# Side-chain swaps in a minibinder against a DUF541 protein

The target is a DUF541 domain-containing protein from Chloroflexota.

Target sequence: MTRRLLMPLAAGALAAAVLAAQPARANTMLQQNDQPFRRTVTVVGVGRATASPDIARVTLGVDIVNLRLSAALTEANRKTAAIMAALEKAGVEKKDIRTAEFNVFPQQSYGPSGPGPITGYRVINTMRVTVRDLDNAGAVLDAAINAGANTIQGLVFTIENVKAIEADAREDAMADAKARAEALASAAGAKVGRVLTISEIVSSSSPMPVFAAAPTGEGLGGGASITPGTQDVTIQVQVTYEIE

Starting binder sequence: MNEKEREVLKIMVEDYKALQEVFKQKGIKTLEEALYYHLKKFGPPKLGPEDYEEYKKIFKKRYGIEFDGERKISKEGFKKFVKDFKEIYKELE

A model of the two together, with the target as the first chain:
């Protein structure tokens, strides 16, 4: 009859182990409660804003070749002044005309052993023009060409103030976060309190240039009525609210 | 300096005056820098197709400046060129 000494000893060891483990787990839970305890909900709010282009930008000017350096520069300067005057007459304000490029190059032929003699001089003088009346963009281009422009890099339709769009998207993201937090808190029998933390993630796509690279010969005065390049801005905010 | 040599330098002064915006963009601040850049980048003056060889000969003979190939410019030749340029520039003021 009986291994009773072995059973009581084994039972006692198990009982002691169980009691020790329970106080250790309780202490661990108490240490977790040393953190600032707040009843919270954390959500991600998403805001989007889109806008149609409100301006057009074009780079235009002159590319002049002459045998004489001073003559090339004089002609380029004269035509540039005429172009600026024509743009202003067509309704472009001075603040919307900016020099983009001004360069002077010798023109050289290549001989059997490298560059040959200079055959002439080339002056490139271009400006970036902002057109605020999009219906007038064709007339602006025609005025520049008639005044002597022979370099046009095409029209790019864009949004001047992207930061205003970002502000709208941010406002919508915060509103969405609050609505999500209220839905979650209500489902749990709680109410949304004050904001504790906010983290913002900005994600945006630039508008694609609306056909700036197609043959510019047909693009003269072509007010493109098709403008697929709306700009989307997406803002995400991670917001933690106090509940109850 | 003979009449042809003076003519070439007068053209260089005219071109120098026309190039002021280029010098500004390149951060060129001294006359010597500007004239060295001018010779290296743009070569001898050009009034028409027939004048190039004549002006090239003048620069070679008087200043030892070659415009074919690597455009070699000696320090002594360049100093002489700058001196003559300043003289003509002053006369044209």
């Amino acid at each position: 009859m009986t291994r009773r000494l072995l059973m009581p000893l084994a039972a006692g060891a198990l009982a002691a182990a169980v009691l020790a483990a329970q106080p250790a787990r309780a202490n661990t839970m108490l240490q977790q409660n040393d953190q600032p305890f707040r009843r919270t909900v954390t959500v991600v709010g998403v805001g989007r804003a889109t806008a149609s282009p409100d301006i057009a930008r074009v780079t235009l000017g002159v590319d002049i070749v002459n045998l004489r350096l001073s003559a090339a520069l004089t002609e380029a300067n004269r035509k540039t002044a005429a172009i600026m005057a024509a743009l202003e007459k067509a309704g472009v304000e001075k603040k919307d005309i900016r020099t983009a490029e001004f360069n002077v190059f010798p023109q050289q032929s290549y001989g059997p052993s490298g560059p040959g003699p200079i055959t002439g001089y080339r002056v490139i003088n271009t400006m970036r023009v902002t057109v605020r009346d999009l219906d007038n963009a064709g007339a602006v281009l025609d005025a520049a060409i008639n005044a002597g422009a022979n370099t046009i890099q095409g029209l790019v339709f864009t949004i001047e103030n992207v930061k205003a769009i970002e502000a709208d998207a941010r406002e919508d993201a915060m509103a969405d976060a609050k609505a999500r937090a209220e839905a979650l808190a209500s489902a749990a029998g709680a109410k949304v309190g004050r904001v504790l933390t906010i983290s913002e993630i900005v994600s945006s796509s630039s508008p694609m240039p609306v056909f700036a690279a197609a043959p510019t010969g047909e693009g003269l005065g072509g007010g493109a009525s098709i403008t697929p390049g709306t700009q989307d801005v997406t803002i995400q905010v991670q917001v933690t609210y106090e509940i109850e | 300096m003979n009449e042809k040599e003076r003519e070439v330098l007068k053209i260089m002064v005219e071109d120098y005056k026309a190039l002021q915006e280029v010098f500004k963009q390149k951060g060129i601040k001294t006359l010597e820098e500007a004239l060295y850049y001018h010779l290296k980048k743009f070569g001898p003056p050009k009034l028409g197709p027939e004048d190039y060889e004549e002006y090239k000969k003048i620069f070679k003979k008087r200043y030892g400046i070659e415009f074919d190939g690597e455009r070699k410019i000696s320090k002594e030749g360049f100093k002489k060129f700058v001196k003559d340029f300043k003289e003509i520039y002053k006369e044209l003021e």

All structures and binding changes described here are computational predictions, not experimental observations.

## 1. F to M at position 42

In the binder's second helix, F42 rests against target L69, V104, P106 and Y121, and its backbone hydrogen-bonds to Y121. The swap to methionine is predicted to impair binding. The design cannot be placed reliably on the target, perhaps because a flexible chain supports this hydrophobic patch less well than a rigid ring.

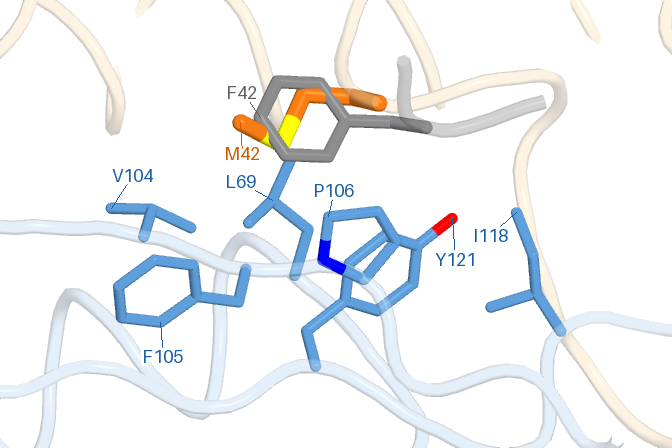
F to M at position 42, with the old side chain gray, the new one orange, and target residues including L69, V104, P106 and Y121 blue. These views use one predicted model apiece and draw its polar contacts as dashes; a bond that most other predictions lack is treated as absent in the text.

## 2. D to E at position 15

D15, in the binder's first helix, contacts target L69 and hydrogen-bonds to the backbone of S70. Lengthening it to glutamate is computed to be unfavorable. The bound arrangement becomes uncertain although the charge is unchanged, suggesting that the hydrogen bond depends on aspartate's shorter reach.

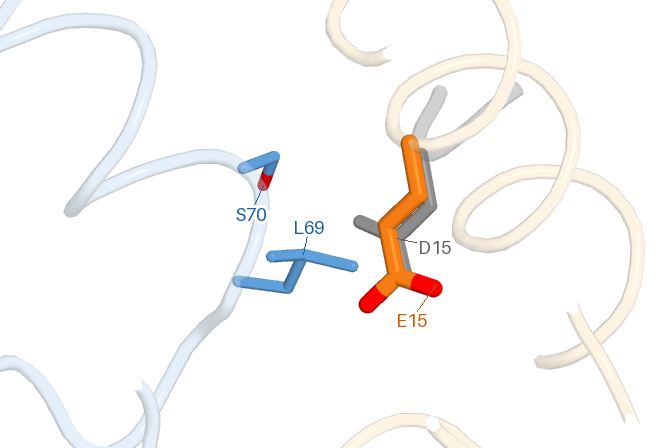
D to E at position 15, beside target L69 and S70.

## 3. H to F at position 38

H38, in the binder's second helix, only grazes target L69. Phenylalanine here is expected to reduce affinity. No dependable complex emerges, and the marginal original contact does not explain the loss.

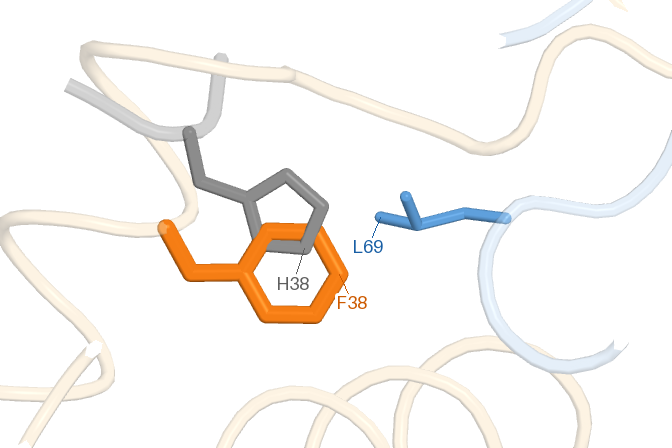
H to F at position 38, near target L69.

## 4. E to H at position 14

E14, in the binder's first helix, forms a salt bridge with target R68 and touches S70. The swap to histidine is predicted to be severely damaging. The design has no well-defined placement, probably because a mostly neutral ring cannot replace the carboxylate that pairs with arginine.

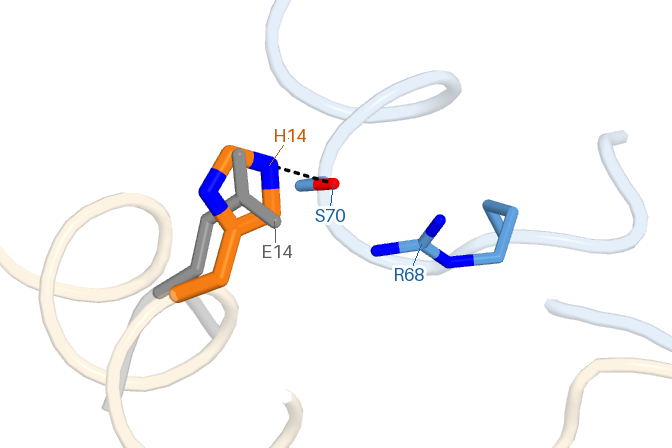
E to H at position 14, with target R68 and S70.

## 5. D to F at position 15

This design puts phenylalanine in place of binder D15, which meets target L69 and the S70 backbone. Affinity is expected to fall sharply. No reliable binding mode is found; the ring cannot accept aspartate's hydrogen bond and, like glutamate, may be too large for the site.

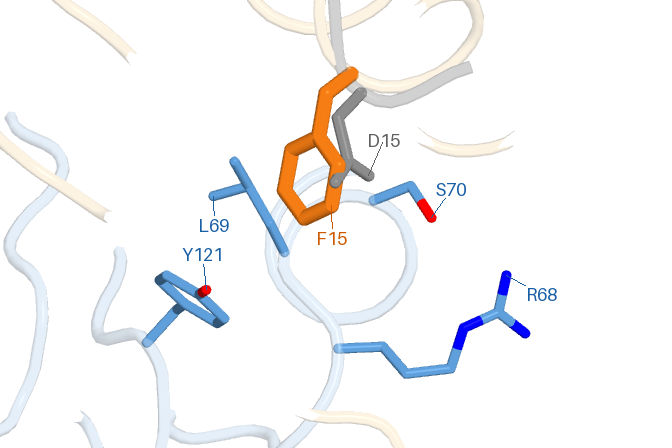
D to F at position 15, overlaid on the earlier design's pose, with target R68, L69, S70 and Y121.

## 6. Q to I at position 25

Q25, in the binder's first helix, lies against F102 on a target strand. Isoleucine is predicted to be tolerated, with binding about the same. It also contacts F102, so either side chain apparently offers the ring enough surface. The starting sequence remains the best design so far.

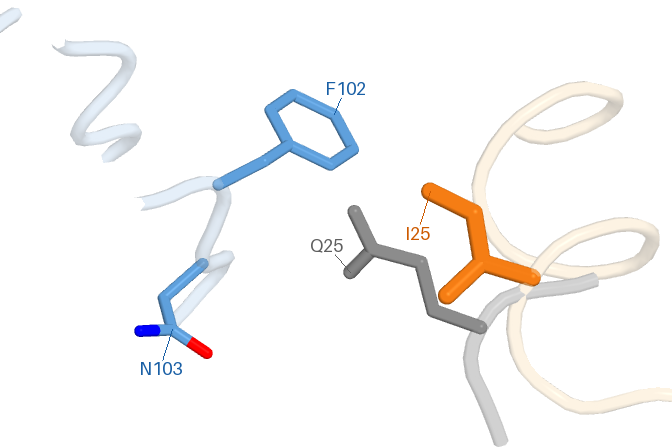
Q to I at position 25, beside target F102 and N103.

## 7. K to S at position 46

Binder loop residue K46 hydrogen-bonds to the backbone of target I118 and contacts T119 and Y121. The swap to serine is predicted to improve binding and is carried forward.

S46 keeps the hydrogen bond, sits against I118 and Y121, and adds a backbone hydrogen bond to Y121. Binder P49 also comes into contact with target P117. Removing the long, positively charged side chain may let the loop settle more closely on the target.

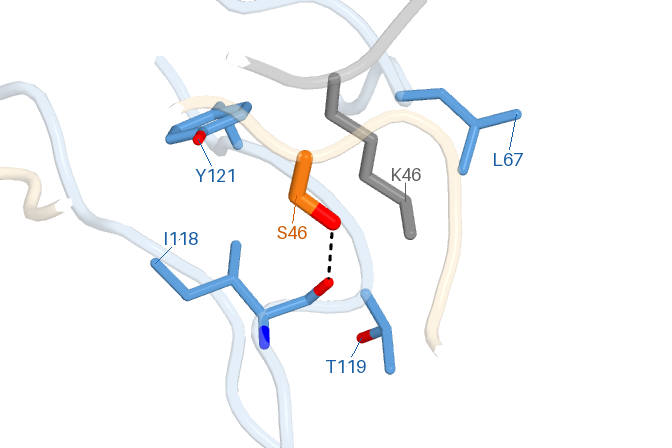
K to S at position 46, among target L67, I118, T119 and Y121.

## 8. I to E at position 11

I11, in the binder's first helix, makes only glancing contact with target R68. Relative to the best design so far, glutamate is computed to be unfavorable, even though it forms a salt bridge with R68. That arginine already pairs with binder E14, and another acid near E14 and D15 may cost more in repulsion and desolvation than it returns.

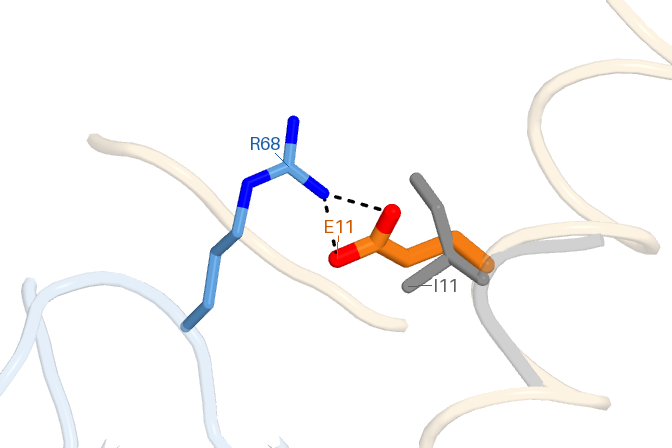
I to E at position 11, near target R68.

## 9. S to L at position 46

Binder S46 touches and hydrogen-bonds to target I118 and Y121. Leucine is expected to leave affinity essentially unchanged, so serine stays.

L46 gives up those hydrogen bonds but contacts target L67, I118, T119 and Y121. Elsewhere, binder E14 gains contact with target S70, V22 meets V104, and the F42 backbone bonds to Y121, while binder Q25 and P49 lose target F102 and P117, respectively. These changes may cancel. Since leucine matches serine, the earlier gain may owe more to removing lysine than to small size.

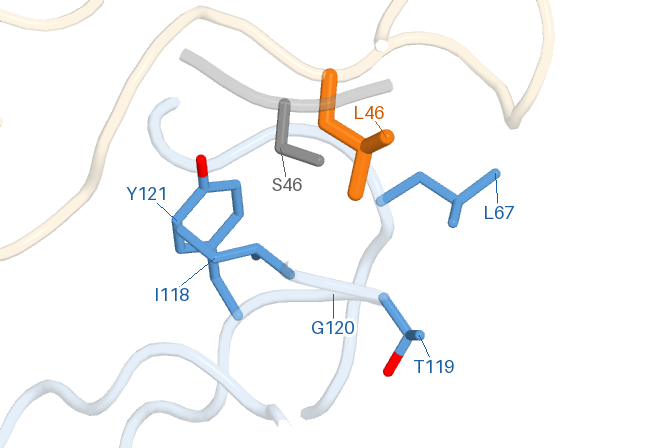
S to L at position 46, with target L67 and I118 through Y121.

## 10. P to I at position 45

P45, in the same binder loop, just brushes target Y121. The swap to isoleucine is predicted to impair binding. Contact with Y121 stays minimal and does not account for the result; proline may instead help hold the loop in shape.

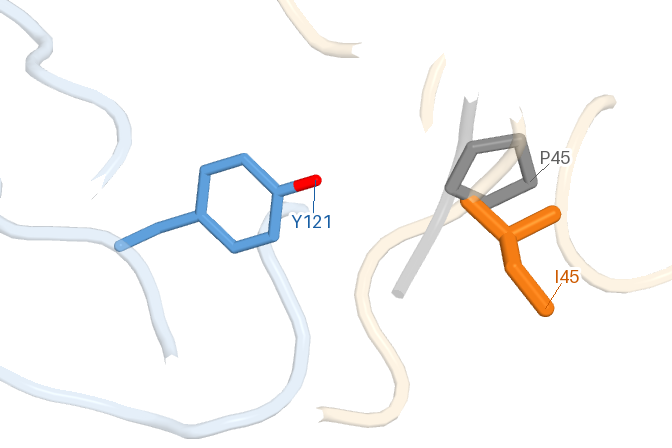
P to I at position 45, near target Y121.

## 11. A to V at position 18

A18, in the binder's first helix, sits against S70 and L73 on a target helix. Valine is expected to reduce affinity. It reaches the same residues, which suggests that its extra bulk crowds an already close fit. Its lower helix propensity may also contribute.

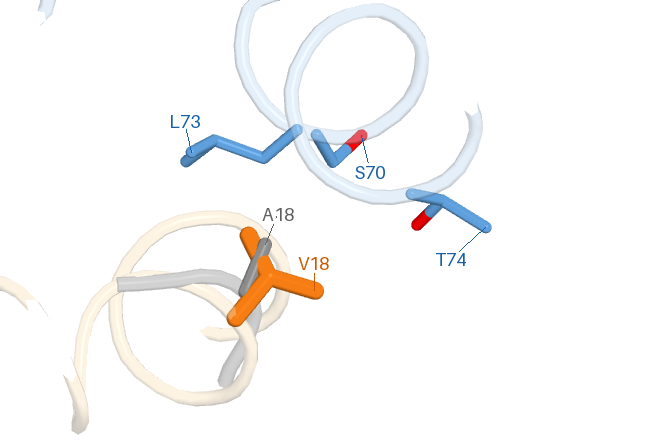
A to V at position 18, facing target S70, L73 and T74.

## 12. V to F at position 22

In the best design so far, V22 of the binder's first helix contacts target F102. Phenylalanine is predicted to be advantageous, and it is retained alongside S46.

F22 extends across target F102, N103 and V104. Binder K26 gains a hydrogen bond to N103, while binder L19 loses contact with target L69. The larger ring probably helps by covering more of this largely hydrophobic stretch of strand.

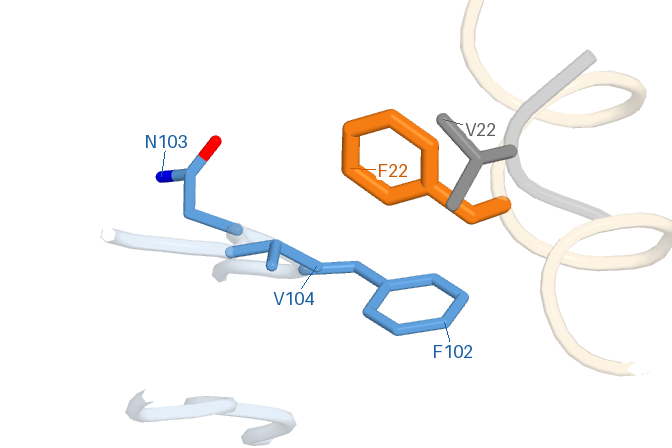
V to F at position 22, against target F102, N103 and V104.

## 13. A to I at position 18

Isoleucine now replaces binder A18, whose methyl group meets target S70 and L73. This design is computed to be strongly unfavorable. I18 keeps those contacts and reaches target T74, but binder P49 separates from target P117. Together with the valine result, this suggests that bulk here wedges the helices apart and shifts the binder.

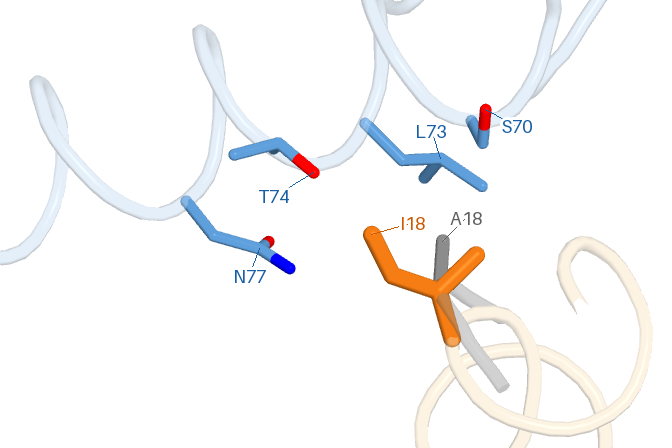
A to I at position 18, facing target S70, L73, T74 and N77.

## 14. P to E at position 49

P49, in the binder's third helix, rests on target loop residue P117. Glutamate is predicted to be tolerated without a clear gain, and it is not adopted. E49 also touches P117, so the contact does not seem to require proline.

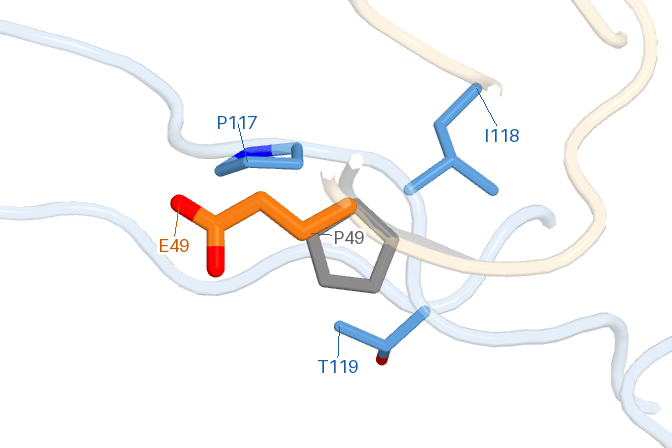
P to E at position 49, near target P117, I118 and T119.

## 15. F to I at position 42

Binder F42 contacts target L69 and V104 in the best design so far. Isoleucine is expected to enhance affinity, and the swap is kept with S46 and F22.

I42 preserves those contacts and adds target Y121. A compact, branched hydrophobic group may fit this patch better than a ring while being more constrained than methionine, although methionine was tried before the other swaps were in place.

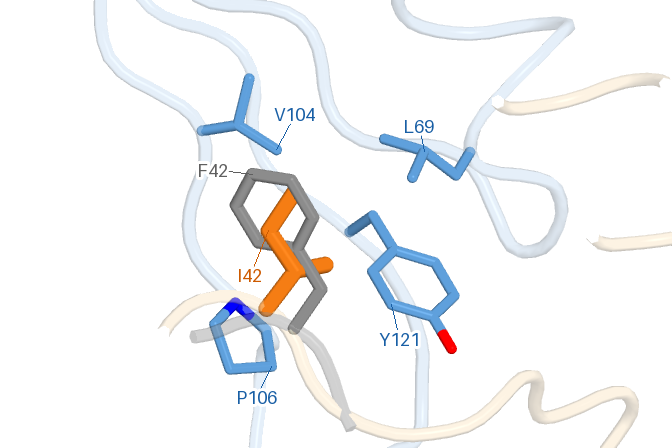
F to I at position 42, among target L69, V104, P106 and Y121.

## 16. I to Y at position 42

Tyrosine replaces binder I42, which lies against target L69, V104 and Y121. The swap is predicted to impair binding greatly, so isoleucine stays.

Y42 contacts L69, V104 and P106 and hydrogen-bonds to the V104 backbone, but no longer meets Y121. Binder D15 gains a salt bridge with target R68, while binder K26 loses its hydrogen bond to the target F102 backbone. The new polar contacts apparently fail to repay the cost of accommodating a large ring and its hydroxyl.

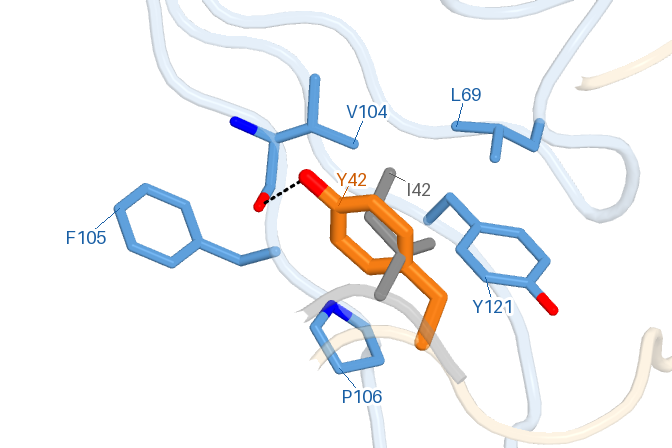
I to Y at position 42, with target L69, V104, F105, P106 and Y121.

## 17. E to W at position 53

E53, in the binder's third helix, scarcely reaches target P117. Tryptophan is computed to be neutral and is not carried forward. It lies against target G116 and P117, but extra contact with this probably flexible loop seems to add little.

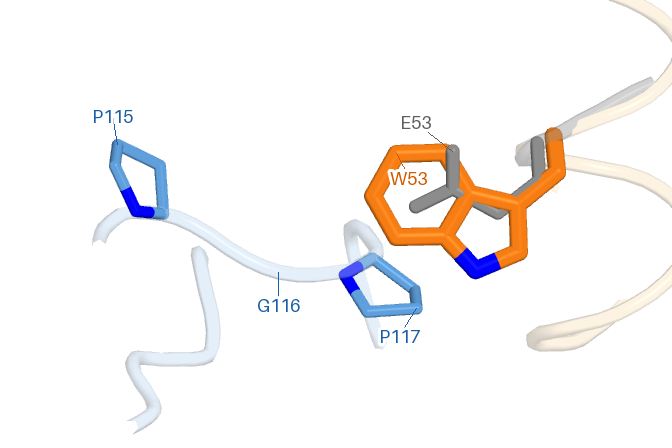
E to W at position 53, beside target P115, G116 and P117.

## The final design and the target's preferences

The best design overall is design 15, which combines K to S at position 46, V to F at position 22 and F to I at position 42. It is predicted to bind far better than the starting sequence, and its interface is modelled with confidence.

Final binder sequence: MNEKEREVLKIMVEDYKALQEFFKQKGIKTLEEALYYHLKKIGPPSLGPEDYEEYKKIFKKRYGIEFDGERKISKEGFKKFVKDFKEIYKELE

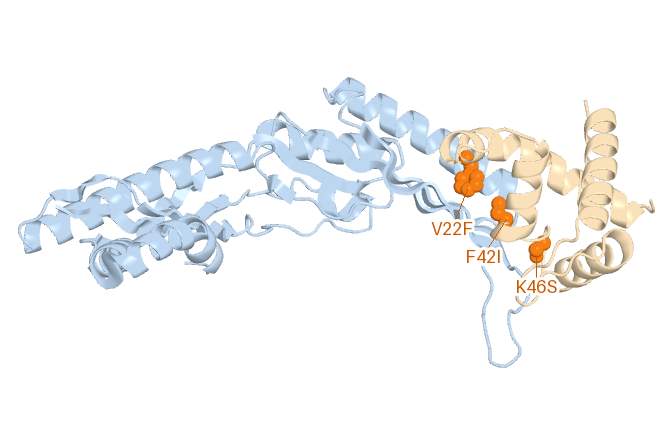
The final complex, with the target pale blue, the binder pale orange and side chains that differ from the start as orange spheres.

Along the binder's first helix, the predictions favor an acid at position 14 to pair with target R68, aspartate at 15 to bond to the S70 backbone, and a small alanine at 18 against S70 and L73. They favor an aromatic ring at 22 over target F102 to V104, with binder K26 hydrogen-bonding to the same strand.

Further along the binder, they favor a compact, branched hydrophobic residue at 42 against target L69, V104 and Y121, proline at 45, and an uncharged residue at 46, either serine or leucine, beside target I118 and Y121. Binder positions 25, 49 and 53 accept the alternatives tried without benefit.

The predictions argue against losing the acid at 14, enlarging 15 or 18, adding an acid at 11, placing phenylalanine at 38, or using methionine or tyrosine at 42. On this target, they appear to favor side chains that fit the available space over those that merely add a salt bridge or hydrogen bond.